Researcher: The target is the HicB-like antitoxin of toxin-antitoxin system domain-containing protein: MAEPLRYAVIIERYDTGYGAYVPDLPGCGATAQTEDQVRERIRTAIEVHLRSLREDGDPIPKPTSLAETVEVAA

The starting minibinder is: SLLEEIDKVDLENADEIVEKFKEWAKEKRLFSKSVQTILEMIEMNKENPEGFVKFIRTQLKAFVIYILAKLAQ

Co-folded model of the target and the binder:
């Protein structure tokens, strides 16, 4: 079985909504009014983005980014 | 340049910048599925004006840079 690709996703919180993007896939992103919506939309965006690359005969960028949070004092 | 226009995106000029991107893609003869996908994502994000501006400033910019790098090789 082929192993699934795992792409890091950055979720951005704004006063009026959320954005998400994928550092390893230039141009792949989504926006929504809630975090749950943007998580769903970015998954779809990744799938569509990868399909478009394959249909164009372009190489699929390998996942090379990791996202991490660090707790620090305020 | 298109990248300079994208850096200046706001709610008032976002639609104009999208049209400039379409013209830019046409001039460079970019008819790929990836370009069509970006245009579809732009359309989906228009219903969220703040997200629309954000998508252009970040994701459209990243896509244009990616394409320019591909063309340079």
């Amino acid at each position: 079985m082929a192993e699934p690709l795992r792409y890091a996703v950055i979720i951005e919180r704004y006063d009026t909504g959320y954005g998400a993007y994928v550092p390893d896939l230039p141009g792949c992103g989504a926006t929504a009014q809630t975090e749950d919506q943007v998580r769903e939309r970015i998954r779809t965006a990744i799938e569509v983005h990868l399909r478009s690359l394959r249909e164009d005969g372009d190489p699929i960028p390998k996942p090379t980014s990791l996202a991490e949070t660090v707790e620090v004092a305020a | 340049s298109l990248l300079e226009e994208i850096d200046k995106v706001d709610l008032e000029n976002a639609d104009e910048i999208v049209e400039k991107f379409k013209e830019w893609a046409k001039e460079k003869r970019l008819f790929s599925k990836s370009v069509q996908t970006i245009l579809e994502m732009i359309e989906m994000n228009k219903e969220n004006p703040e997200g629309f501006v954000k998508f252009i400033r970040t994701q459209l910019k990243a896509f244009v840079i990616y394409i320019l790098a591909k063309l340079a090789q």

Modeller: Every structure and binding effect here is a computational prediction, not a measurement.

Researcher: Does the binder's M41N mutant retain less affinity than the starting design?

Modeller: No, its predicted affinity is about the same, so the start remains the incumbent. The start has no reliable pose. Asn41, in binder helix 3, hydrogen-bonds to the backbone of target Gly29, without evident benefit.

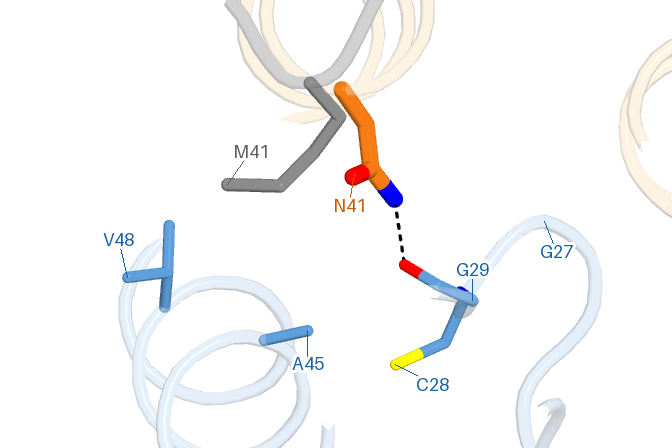
M41N near target Gly27, Gly29 and Ala45, with the old side chain gray, the new orange and target residues blue. Only one of the repeated predictions is pictured each time, with dashes for its possible hydrogen bonds; the text follows the consensus of the predictions, so the two can differ.

Researcher: Would T37Q with A62L be preferred for engaging the target?

Modeller: No, the incumbent is predicted to bind better. The mutations lie in helices 3 and 4, respectively, but neither design docks convincingly, so contacts cannot explain the decline.

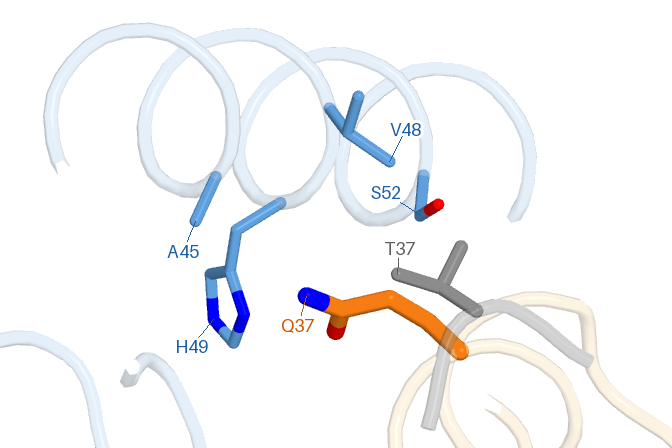
T37Q near target Val48, His49 and Ser52.

Researcher: Does I38V cost us any binding?

Modeller: No, it gains predicted binding and becomes the incumbent. The binder now has a credible pose, with Val38 in helix 3 against target Gly27. Being one carbon smaller than isoleucine, valine may let the helix settle closer to that loop.

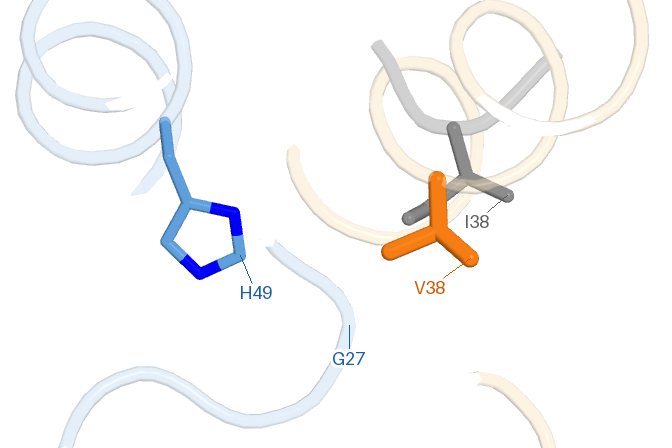
I38V near target Gly27 and His49.

Researcher: Is it true that S32N with F63V would leave binding unaffected?

Modeller: No, modelled binding drops sharply. The incumbent's loop residue Ser32 grazes target Asp56, and its helix 4 Phe63 rests on target Pro26; the mutant's placement is uncertain. Losing an aromatic ring against proline could matter, but either mutation may be responsible.

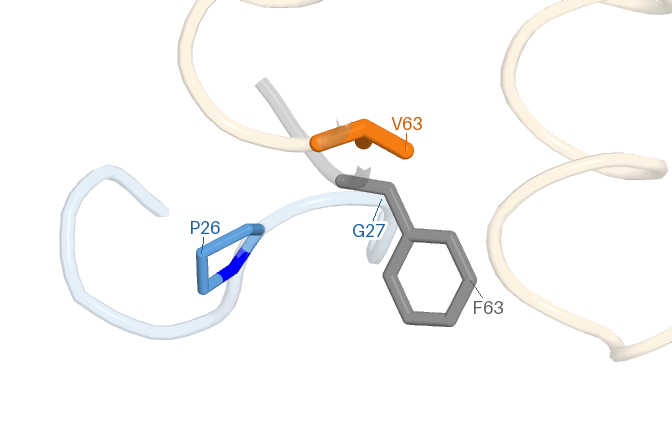
F63V near target Pro26 and Gly27.

Researcher: Estimate whether N48V improves, impairs or maintains binding.

Modeller: It likely impairs it, by a large predicted margin. Asn48, in a binder loop, hydrogen-bonds to target Thr16. Valine's side chain cannot do that, and the mutant has no dependable pose.

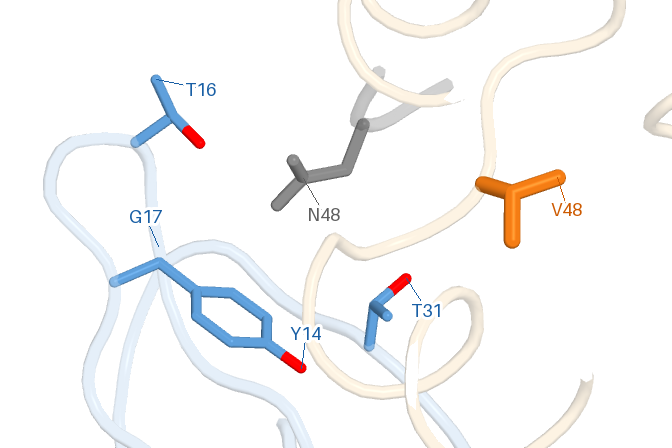
N48V laid onto the earlier design's pose, near target Thr16 and Thr31.

Researcher: If we introduce Q59V and K70N, should we expect improvement?

Modeller: No, expect a steep decline. In binder helix 4, Gln59 lies against target Tyr21 and Gly27, while Lys70 forms a salt bridge with target Asp58. Shortening the first and neutralizing the second leaves no clear docking arrangement, though their effects cannot be separated.

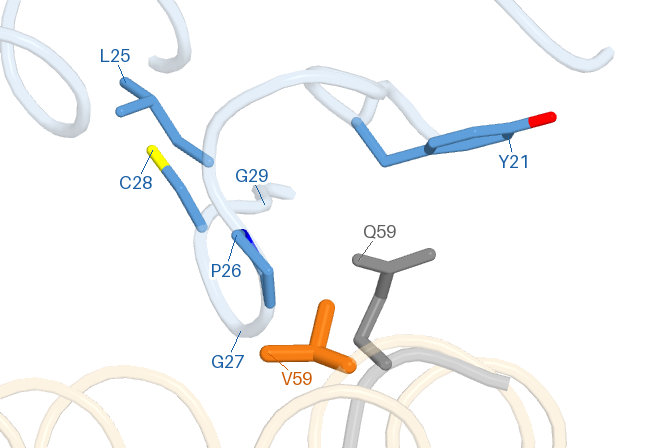
Q59V laid onto the earlier design's pose, near target Tyr21 and Gly27.

Researcher: Does the V38T mutant retain less affinity than the incumbent?

Modeller: Yes, it is predicted to retain less. Binder Val38 sits against target Gly27, whereas the mutant cannot be placed reliably. Threonine is nearly the same shape, which suggests that its hydroxyl suits this spot less than a methyl does.

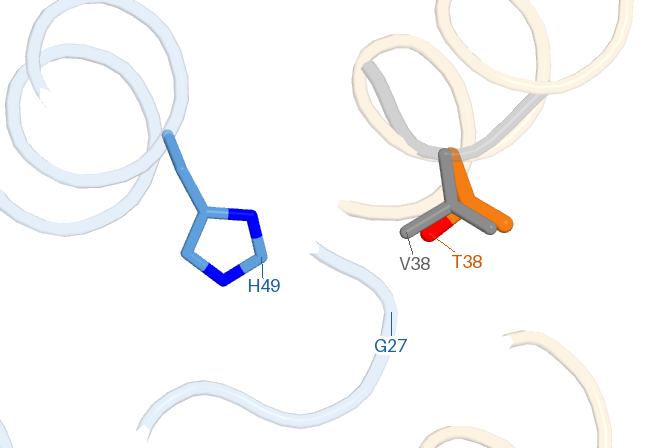
V38T laid onto the earlier design's pose, near target Gly27 and His49.

Researcher: Would E50L with Q59R be preferred over the incumbent?

Modeller: No, the incumbent's computed binding is far better. Its Glu50, in helix 4, touches target Tyr14 and hydrogen-bonds to target Thr16. Leucine lacks that polar group, and arginine may crowd the site by target Tyr21 and Gly27. Without a trustworthy mutant pose, both explanations are tentative.

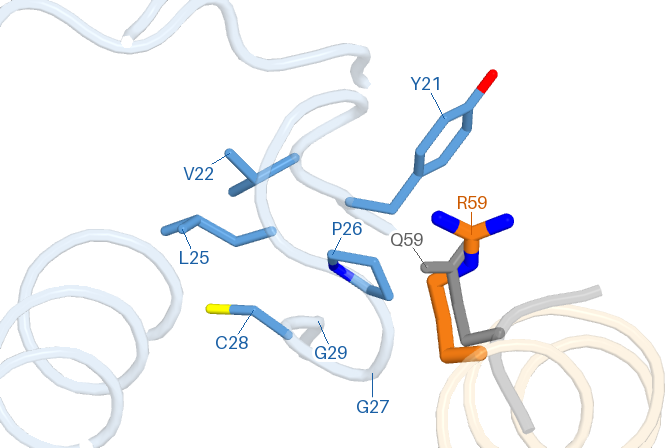
Q59R near target Tyr21, Leu25 and Gly27.

Researcher: Does N48Y cost us anything?

Modeller: No, predicted binding holds, and the incumbent stays. Binder positions 48 and 50 both lose hydrogen bonds to target Thr16, but the tyrosine lies against target Thr31, Ala32 and Gln33. That packing may provide compensation that the smaller valine cannot.

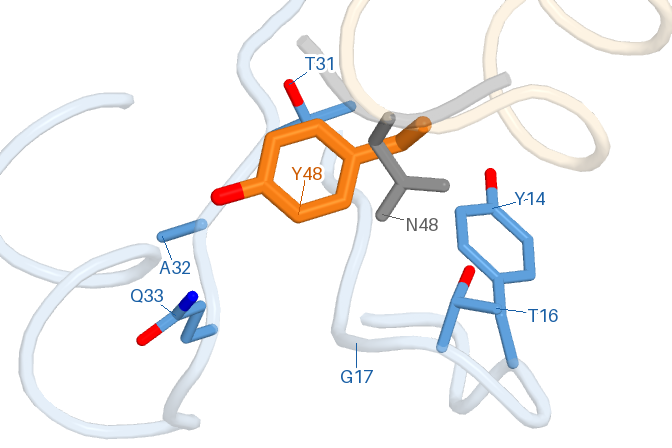
N48Y near target Thr16, Thr31, Ala32 and Gln33.

Researcher: Would A62Y leave binding unaffected?

Modeller: No, binding is expected to drop. Binder Ala62 nestles against target Pro26, and with tyrosine the pose becomes uncertain. Space may be tight here, which would also fit the earlier mutant containing A62L.

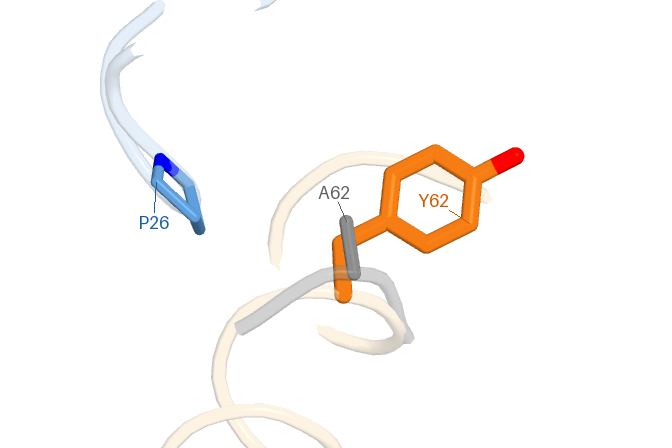
A62Y near target Pro26.

Researcher: Does G51F improve, impair or maintain binding?

Modeller: It is predicted to improve it greatly, giving a new incumbent. Gly51, in binder helix 4, only brushes target Tyr14 and Thr31. Phenylalanine packs against both, plus target Gly19 and Ala20, apparently filling a gap over the strands. Binder Lys54 trades target Tyr14 for a salt bridge with target Glu12, and binder Met41 reaches target His49, although binder Glu50 loses its bond to target Thr16.

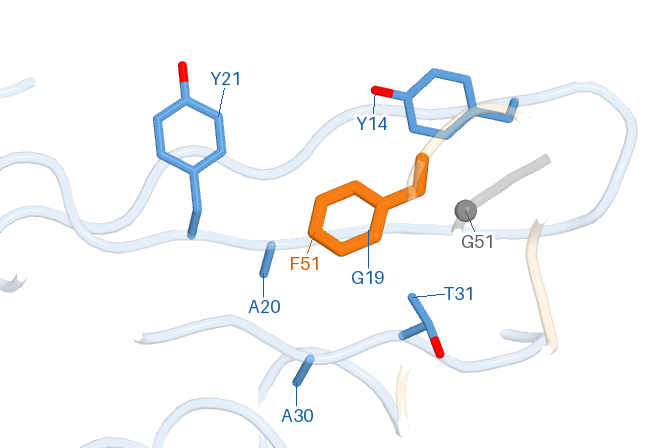
G51F near target Tyr14, Gly19, Ala20 and Thr31.

Researcher: Should we expect V38L with Q59S to improve the binder?

Modeller: No, expect a large decline. Binder Leu38 still meets target Gly27. Binder Ser59 bonds to that glycine's backbone but lacks glutamine's packing on target Tyr21 and bond to the target Leu25 backbone. Binder Phe55 also leaves target Gly29. Either added bulk at 38 or lost reach at 59 could disturb the fit.

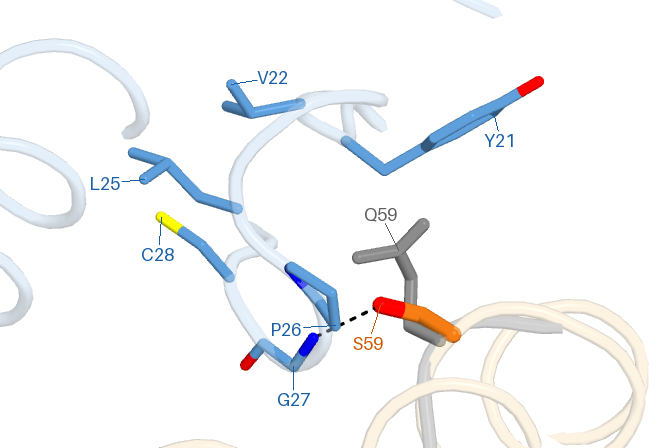
Q59S near target Tyr21, Leu25 and Gly27.

Researcher: Does the M44E mutant retain less affinity?

Modeller: Yes, its computed affinity is lower. Met44, in binder helix 3, skims target Thr31, while glutamate finds no lasting partner. Binder Met41 also shifts from target Cys28, Ala45 and His49 to Gly29, so the cost may be indirect.

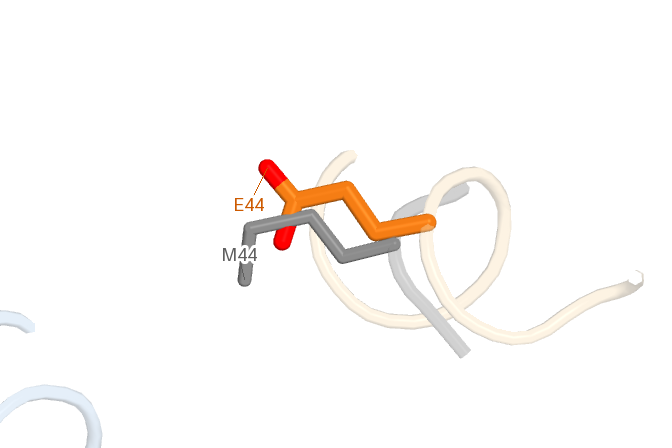
M44E, with no target residue close enough to be drawn.

Researcher: Would M44L with F51L be preferred for engaging the target?

Modeller: No, the incumbent is predicted to bind far better. Binder Leu44 makes no stable contact, and binder Leu51 keeps target Tyr14 and Thr31 but exchanges Gly19 and Ala20 for Gly17. Binder Val38 also loses target Gly27. Leucine may cover the strands less well than a flat ring, though F51L is not isolated here.

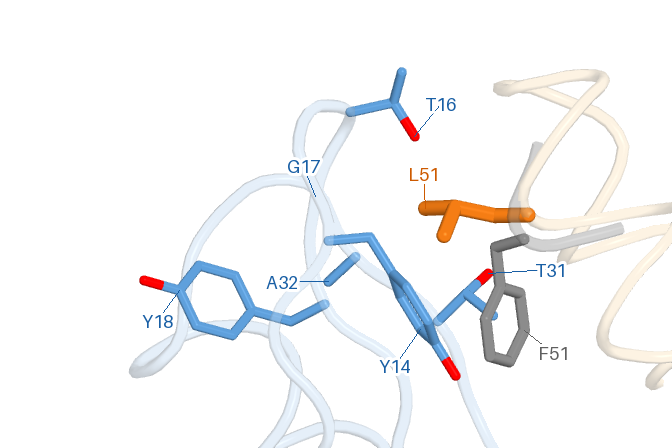
F51L, with the old binder laid onto the new pose, near target Tyr14, Gly17 and Thr31.

Researcher: Do L11E and S34T together cost us binding?

Modeller: No, they gain modelled binding, and both join the incumbent. Binder loop position 11 has no persistent target contact before or after. In helix 3, Thr34 keeps serine's hydrogen bonds to target Asp56, adds bonds to the backbone of target Ser52 and Leu53, and packs against that leucine. Its extra methyl plausibly helps, but L11E may contribute too.

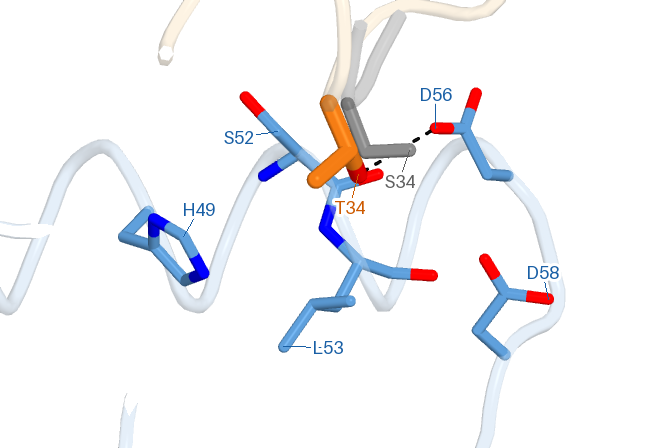
S34T near target Ser52, Leu53 and Asp56.

Researcher: Is it true that M41N with N45A would leave binding unaffected?

Modeller: No, predicted binding rises, making this the incumbent. Binder Asn41 gives up methionine's contact with target Ala45 for a hydrogen bond to the target Gly27 backbone. Further along helix 3, the new alanine only grazes target Thr31, where asparagine packs, and the binder's Met44 backbone and Glu47 now hydrogen-bond to that threonine. Since M41N alone changes little in the starting design, the gain may depend on N45A or the intervening mutations.

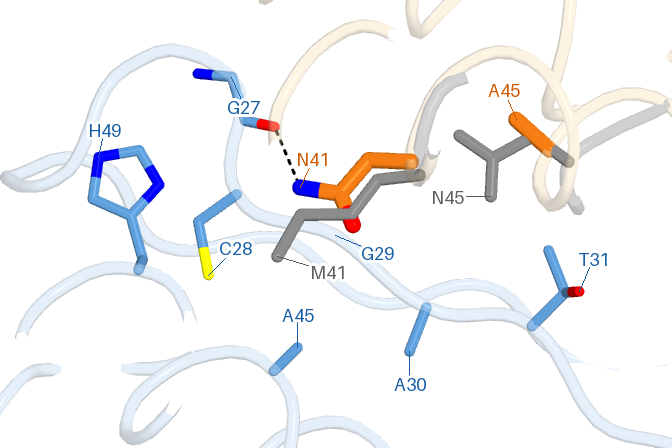
M41N and N45A near target Gly27, Thr31 and Ala45.

Researcher: Which design is best overall?

Modeller: This incumbent, carrying L11E, S34T, I38V, M41N, N45A and G51F. It has a confidently modelled interface and is predicted to bind far better than the start: SLLEEIDKVDEENADEIVEKFKEWAKEKRLFSKTVQTVLENIEMAKENPEFFVKFIRTQLKAFVIYILAKLAQ

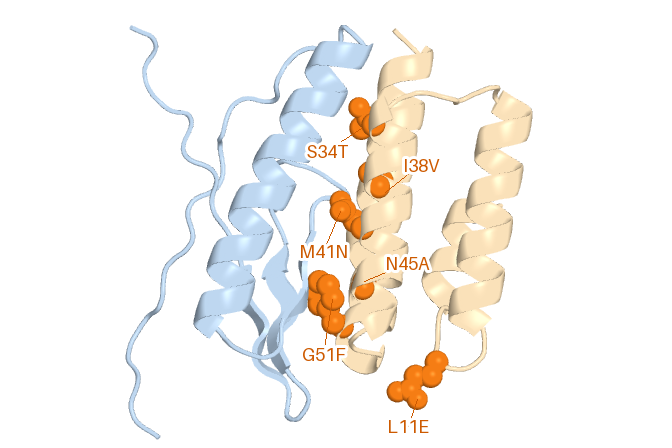
The final complex, with the target pale blue, the binder pale orange and side chains that differ from the start as orange spheres.

Researcher: What does this target want from a binder?

Modeller: The predictions favor an interface carried by binder helices 3 and 4. The clearest preferences are for aromatic Phe51 over the target's strands, compact nonpolar Val38 against target Gly27, and small Ala62 beside target Pro26.

Paired mutations give less direct support to binder Thr34 at target Asp56, Asn41 and Gln59 bonding to the target Gly27 backbone, a small residue at binder position 45, Phe63 on target Pro26, and Lys70 opposite target Asp58. Binder Lys54 supplies another salt bridge, to target Glu12, though it is never varied.

In the binder, the predictions discourage a hydroxyl at 38, negative charge at 44, bulk at 62, and valine at 48, where either asparagine or tyrosine serves.